A nanobody against a bacterial aminotransferase domain protein

The starting design is a nanobody that sits on a mostly loop-built face of a bacterial aminotransferase class I/class II large domain-containing protein. All structures and changes in binding described here are computed, and none has been measured.

Target sequence: MFDMLASAGDLRDRLKENTRYFREQMTAAGFDIKPGVHPIVPVMIYDAPKAQAMAAALLEEGIYVTGFFYPVVPQGQARIRTQMSAAHTREHLDRAIAAFTKVGRKLGVIGG

Starting nanobody: EVQLVESGGGLVQAGGSLRLSCVASGITVSTASLAWYRQPPGNERDWVATIFRRNTYYADSVKGRFTVSRDNAKNTLYLQMNSLEPEDTATYYCWDNRNEIWGQGTLVTVSS

This is the structural model for those sequences.
């Protein structure tokens, strides 16, 4: 309980670590993650139909993410936007990464 | 410090073929996320194709006719264009998704 009363600095540290971990694991899985430290993490898909299909499939896995595609973003820049928080546990992140990896392989977004 | 230099454009008859090259410096083509875009006269740039790791993605208008590839030893990205049509007339640009850098472009004119 006392650990959950962390200062604003501790929350920022947790957010940074969650963001670093997610970016690293998603990159290792084969997703195109732009370099950076920002907790809003766009997962580049490029192809609008695949981004749409991926967002729908992730919802079926219980992962709520926003797909961005033309005309909201230029053609060829379709992506799925994720957002990290200090409240995310490692187990939540691992579940999301596993779901992204499963769906990404199924839809041909990553390595096959 | 990242530079992309396109070449290989020219005049070609409809039904013909042309291969474009994009020589990169400041990045490693084998691990980069790279794309081809084209800008028809008087129009916006349209996405053509993207390559990242083993994955390739194509706009519907070019699927089956265009192939994106790379030569890692020459640090060069290619676009093989077959079955060219007059509507393929455009300036073709190489794009680095990560660094958000454009090349200077190479003009392709397809005549009937």
């Amino acid at each position: 309980m006392f650990d959950m009363l962390a200062s604003a600095g501790d929350l920022r540290d947790r957010l940074k670590e969650n963001t670093r971990y997610f970016r690293e694991q998603m990159t290792a899985a084969g997703f195109d993650i732009k370099p950076g430290v920002h907790p809003i993490v766009p997962v580049m898909i490029y192809d609008a139909p695949k981004a749409q299909a991926m967002a729908a499939a992730l919802l079926e896995e219980g992962i709520y993410v926003t797909g961005f595609f033309y005309p909201v973003v230029p053609q060829g820049q379709a992506r799925i936007r994720t957002q990290m928080s200090a409240a995310h546990t490692r187990e939540h992140l691992d579940r999301a990464i596993a779901a992204f990896t499963k769906v990404g392989r199924k839809l041909g977004v990553i390595g096959g | 410090e990242v530079q992309l230099v396109e070449s290989g454009g020219g005049l070609v008859q409809a039904g013909g073929s042309l291969r474009l090259s994009c020589v990169a410096s400041g990045i490693t083509v084998s691990t980069a996320s790279l794309a081809w875009y084209r800008q028809p006269p008087g129009n916006e740039r349209d996405w053509v194709a993207t390559i990242f790791r083993r994955n390739t993605y194509y706009a519907d208008s070019v699927k089956g006719r265009f192939t994106v590839s790379r030569d890692n030893a020459k640090n060069t990205l290619y676009l093989q264009m077959n079955s060219l049509e007059p509507e393929d007339t455009a300036t073709y640009y190489c794009w680095d998704n990560r660094n958000e850098i454009w090349g200077q472009g190479t003009l392709v004119t397809v005549s009937s």

Numbering is sequential along each chain and follows no antibody scheme. The target's Y46, on a strand, is surrounded by the binder's T50 and Y57 from CDR2 and N97 from CDR3. In CDR1, S33 hydrogen bonds to both that tyrosine and the target's D32. CDR2's F52 lies against the same aspartate, while CDR3's R98 and E100 form salt bridges with the target's D32 and K34, respectively. The binder's R53 reaches the target backbone at T27, and its N55 and Y57 do so at V109. The framework also takes part, with Y37 hydrogen bonding to the target's Q77 and W47 resting on the target's Q75 and G76. This design is the initial baseline.

The first mutant, F52D with N97G, scores far below the baseline. It cannot be placed reliably on the target, so any explanation must come from the old contacts. An aspartate at 52 would put negative charge beside the target's D32, while glycine at 97 removes the side chain that met the target's Y46 and Q77.

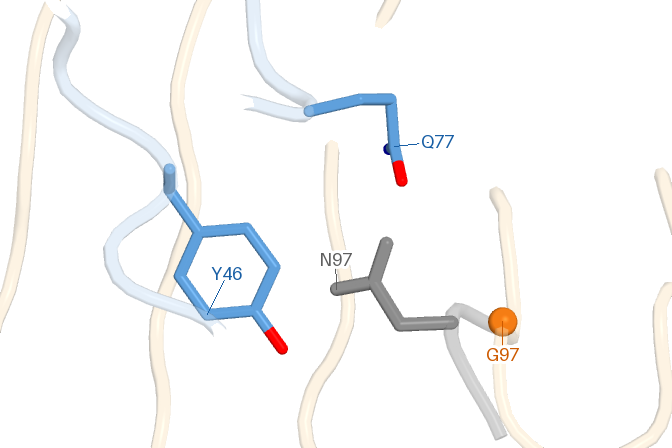
N97G near the target's Y46 and Q77, with the mutant laid onto the baseline pose, the old side chain gray, the new residue orange and target residues blue. In every panel, a dashed line is a polar contact in that particular model; some don't hold up in repeat predictions, and the text doesn't count them.

F52H with N55Y is predicted to weaken binding, and its binding mode is uncertain. Histidine keeps a ring next to the target's D32, though a smaller and more polar one. Tyrosine is much bulkier than the asparagine that hydrogen bonded to the backbone of the target's V109, and may not fit there.

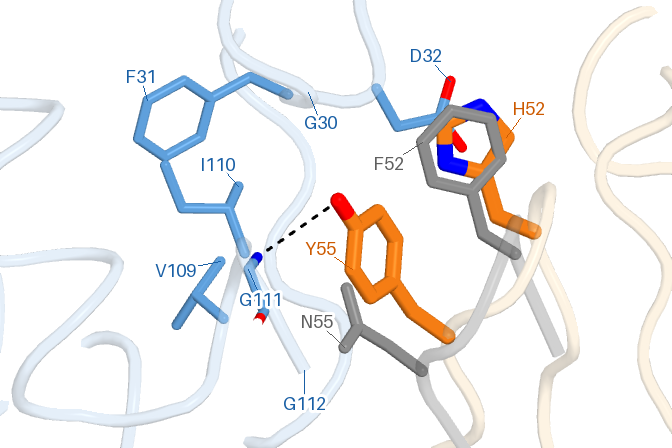
N55Y and F52H, with the target's G30 to D32 and V109 to G112.

With F52R and N97Q, predicted affinity falls sharply. Arginine might look like a natural partner for the target's D32, but the binder's R98 already pairs with that carboxylate. Glutamine keeps the amide at 97 but extends it by a carbon, possibly past a good hydrogen bond to the target's Q77. There is no dependable pose in which to check either idea.

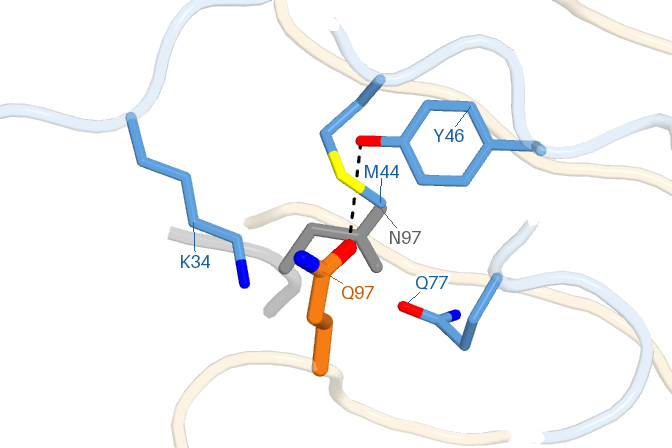
N97Q among the target's K34, M44, Y46 and Q77.

T50D with R98H is far inferior by the score and finds no clear seat on the target. Histidine is short and mostly neutral, so it is unlikely to reproduce the arginine's salt bridge to the target's D32 or its packing against the target's P35. Aspartate at 50 may also bury a charge against the target's Y46.

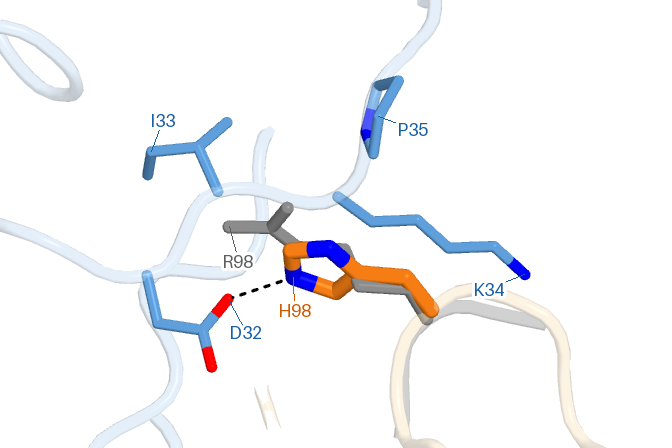
R98H beside the target's D32, I33, K34 and P35.

The pair F52Y and Y58E is predicted to be tolerated, scoring about level with the baseline. The new tyrosine lies against the target's D32 as the phenylalanine did, which suggests there is room for a hydroxyl on this ring. Position 58 only grazes the target's D47 before and after, perhaps too lightly for the like charges to matter. Neither mutation is carried forward.

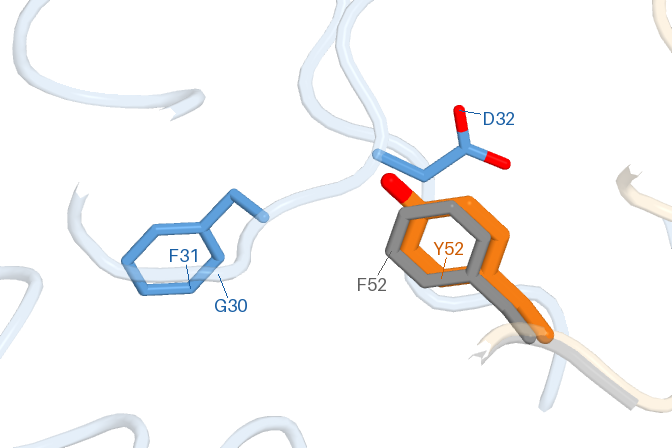
F52Y next to the target's G30, F31 and D32.

S33N with R98Y is predicted to be severely damaging. The small serine bridged the target's D32 and Y46, and a larger amide may not manage the same geometry. Tyrosine at 98 has no positive charge to offer that aspartate. Both mutations thus alter partners of one target residue, though the modelled complex is too uncertain to show the consequences.

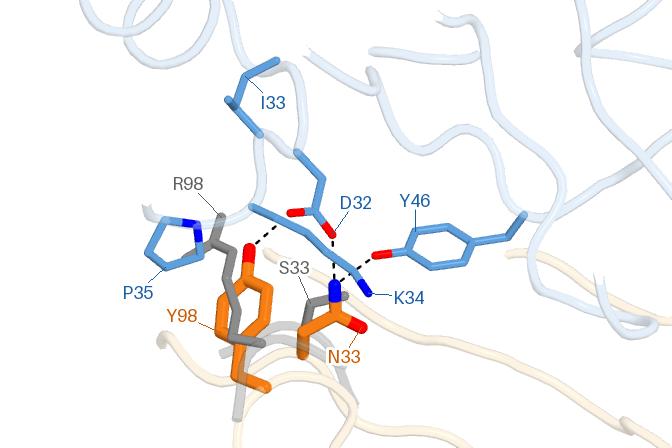
R98Y and S33N, with the target's D32 to P35 and Y46.

The mutant carrying F52L and E100D scores far below the baseline, with no convincing placement. Both changes look conservative. However, leucine lacks the flat face that phenylalanine presented to the target's D32, and aspartate, though still charged, may be too short to reach the target's K34.

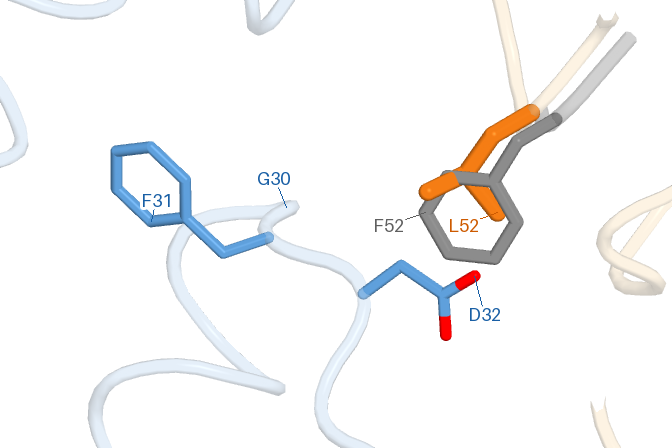
F52L alongside the target's G30, F31 and D32.

Combining T50M and R53N is predicted to weaken binding greatly. Methionine is long for a site where a compact threonine met the target's Y46, and asparagine probably cannot span the distance that arginine covered to the backbone of the target's T27. With the pose unresolved, crowding and lost reach both remain plausible.

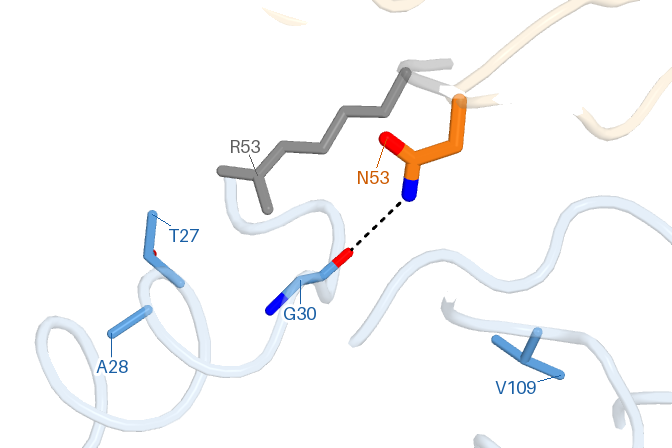
R53N with the target's T27, A28, G30 and V109.

For N97T with E100Y, predicted affinity falls steeply, and no trustworthy complex emerges. Threonine at 97 may be too short to keep the hydrogen bond to the target's Q77, and tyrosine at 100 gives up the charge that paired with the target's K34. The loss cannot be assigned to either CDR3 change alone.

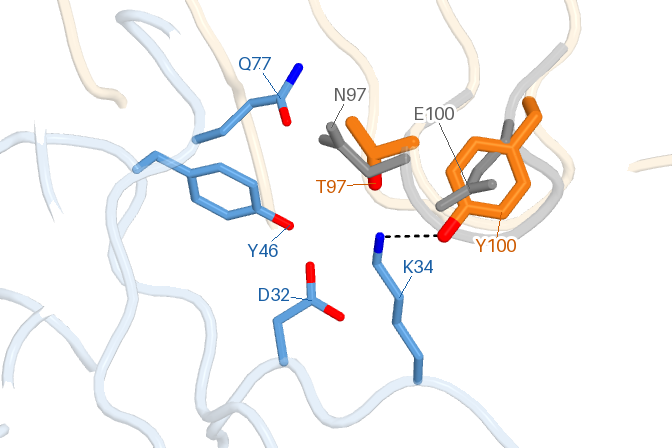
N97T and E100Y near the target's D32, K34, Y46 and Q77.

F52R with N55G is greatly inferior by the score, leaving the binding mode undefined. Arginine again replaces the ring beside the target's D32, and its failure with a different partner mutation adds to the suspicion against it. Glycine at 55 could also contribute, since it removes the amide next to the target's V109 and may loosen CDR2.

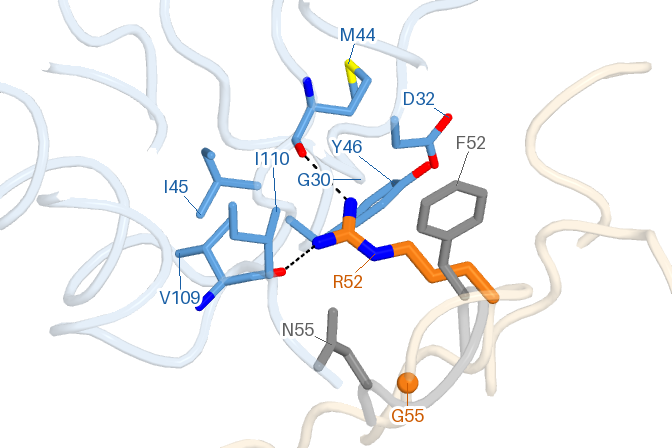
F52R and N55G amid the target's G30, D32, M44 to Y46, V109 and I110.

S33N paired with E100M scores far below the baseline. Methionine cannot form the glutamate's salt bridge to the target's K34, and asparagine once more displaces the serine between the target's D32 and Y46. The new contacts cannot be read with confidence, but both S33N mutants are consistent with a site that has little spare room.

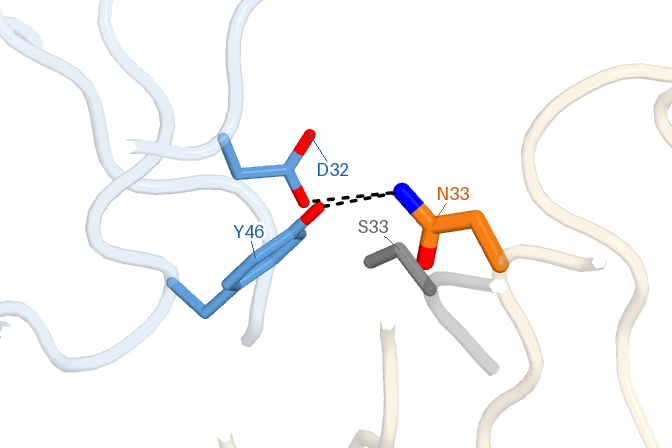
S33N with the target's D32 and Y46.

F52K with N97I is predicted to be highly damaging and yields no settled pose. Lysine, like arginine, trades the ring for a flexible cation, and any attraction to the target's D32 does not rescue the mutant. Isoleucine at 97 cannot hydrogen bond through its side chain to the target's Q77, and its branched shape may sit poorly on the target's Y46.

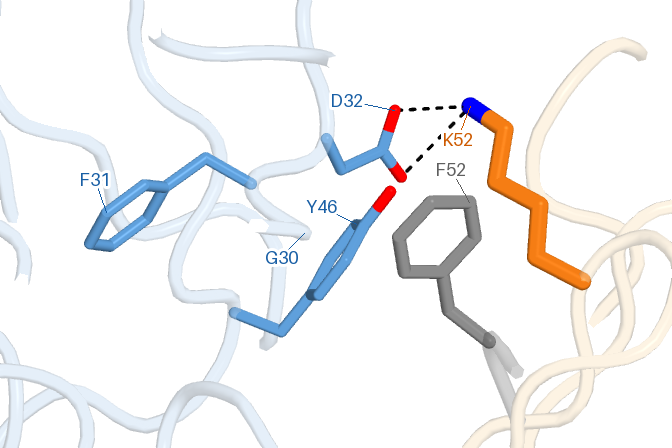
F52K near the target's G30, F31, D32 and Y46.

N55V with Y57F is predicted to strengthen binding. Both old residues hydrogen bonded to the backbone of the target's V109, and both bonds disappear. Instead, V55 nestles against the target's V109 and I110, while F57 stays on the target's Y46 and also packs against its V109. This patch is rich in nonpolar side chains, so covering it plausibly gains more than hydrogen bonds that must compete with water. The credit belongs to the pair, and both mutations enter the baseline.

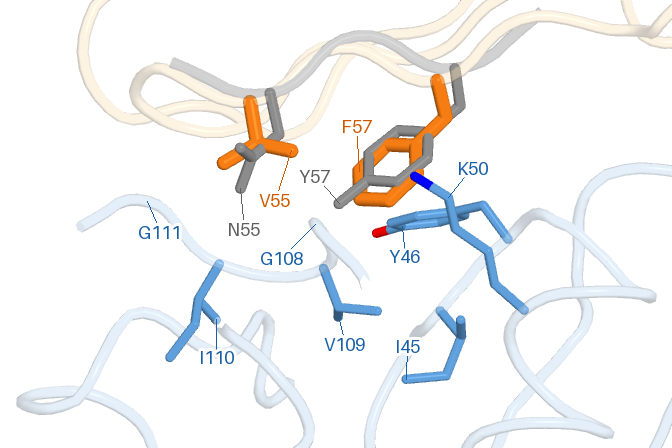
Y57F and N55V, with the target's I45, Y46, K50 and G108 to G111.

Against this new baseline, T50V with R98L is far inferior by the score, and its position on the target is doubtful. Valine nearly matches the shape of the threonine beside the target's Y46, although it lacks the hydroxyl. Leucine might still touch the target's P35 but cannot pair with its D32. The lost salt bridge seems the likelier cause, in keeping with the other R98 mutants.

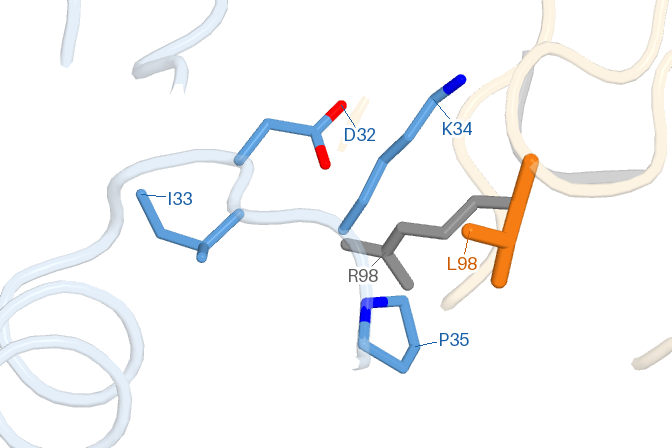
R98L laid onto the baseline pose, beside the target's D32 to P35.

Predicted affinity falls a long way with S33D and F52Q. Aspartate at 33 would face the target's D32 with a like charge, where serine offered a hydrogen bond. Glutamine removes the ring that in this baseline lies on the target's F31 and D32. These remain inferences, as the mutant has no reliable pose.

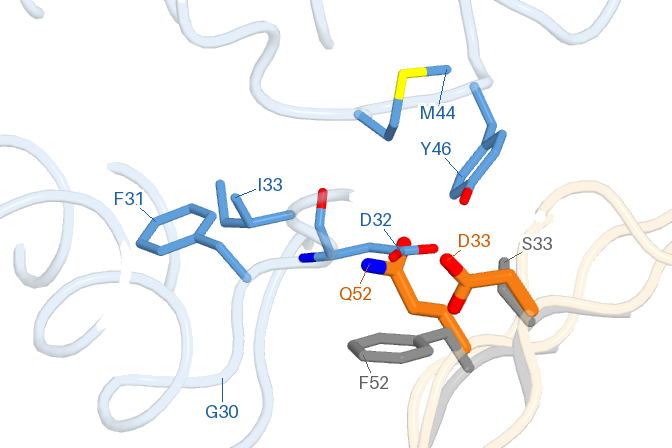
F52Q and S33D laid onto the baseline pose, with the target's G30 to I33, M44 and Y46.

Y58H with N97F scores above the baseline. Histidine at 58 merely brushes the target's D47, as tyrosine did. F97 packs against the target's Y46 and Q77, giving up the asparagine's hydrogen bond to that glutamine, and the binder's Y37 loses its own bond to it too. A broad ring may cover this surface better than glycine, glutamine, threonine or isoleucine could. The contacts point to position 97 as the source of the gain, but no mutant isolates it. Both mutations are carried forward.

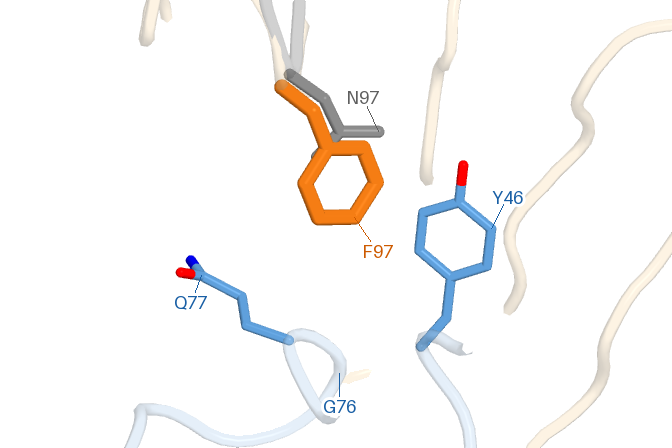
N97F with the target's Y46, G76 and Q77.

S33G with F97Y is predicted to weaken binding severely. Y97 actually touches more of the target, packing against M44, Y46, G76 and Q77 and hydrogen bonding to the G76 backbone. The binder's E100 also regains a salt bridge to the target's K34 that the baseline lacks. Glycine at 33, however, loses the hydrogen bonds to the target's D32 and Y46 and hardly reaches either. That loss probably outweighs the additions, though the tyrosine may carry a cost of its own.

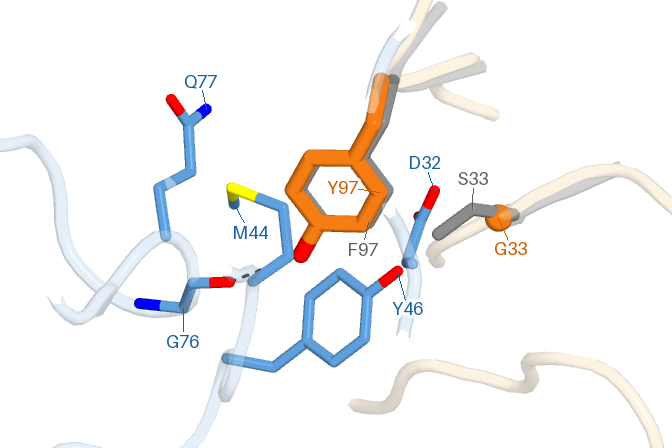
F97Y and S33G among the target's D32, M44, Y46, G76 and Q77.

F52N with F57V scores far below the baseline, and the nanobody adopts a different pose. F52 covered the target's F31, D32 and Y46, whereas asparagine only skims the aspartate. F57 spanned the target's Y46, K50 and V109, whereas valine retains just the tyrosine. Removing both rings appears to take away much of the packing that holds CDR2 in place.

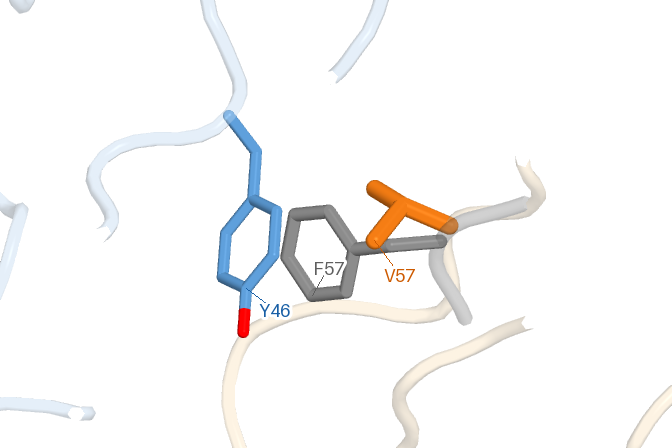
F57V beside the target's Y46, with the baseline binder laid onto the mutant's pose.

The best design overall carries N55V, Y57F, Y58H and N97F. It scores far above the starting nanobody, and its interface is modelled with confidence.

Final nanobody: EVQLVESGGGLVQAGGSLRLSCVASGITVSTASLAWYRQPPGNERDWVATIFRRVTFHADSVKGRFTVSRDNAKNTLYLQMNSLEPEDTATYYCWDFRNEIWGQGTLVTVSS

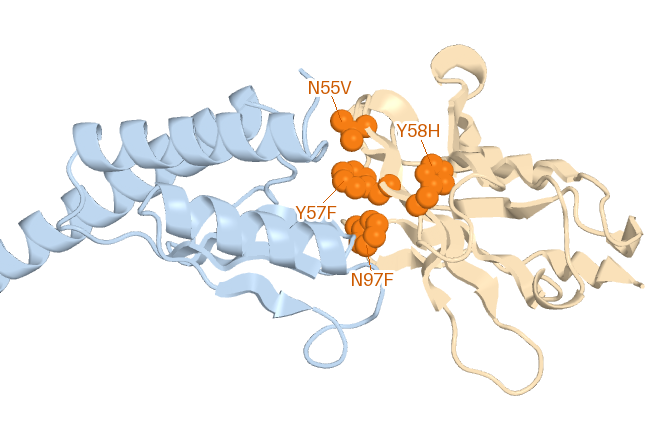
The whole final complex, with the target pale blue, the binder pale orange and the side chains that differ from the start as orange spheres.

The predictions favor a binder that surrounds the target's Y46 with aromatic rings while keeping precise polar partners for the target's D32. On the binder, that means phenylalanine at 52, 57 and 97, with tyrosine apparently acceptable at 52, a compact threonine at 50, and a small hydrophobic residue at 55 against the target's I110. It also means serine at 33 to bridge the target's D32 and Y46, and arginine at 98 for the salt bridge. Around these, the binder's R53 reaches the backbone of the target's T27, and framework Y37 and W47 rest on the target loop around Q75. Binder position 58 seems permissive, and the best design does without the salt bridge from its E100.

Because the mutations come in pairs, the preferences of individual positions are inferred. With that caution, the predictions argue against charged or non-aromatic residues at binder position 52, enlarging or removing the serine side chain at 33, charge or bulk at 50, and giving up the arginine at 53 or 98. They favor trading hydrogen bonds for nonpolar packing near the target's V109 and Q77, while preserving the hydrogen bond and salt bridge at its D32.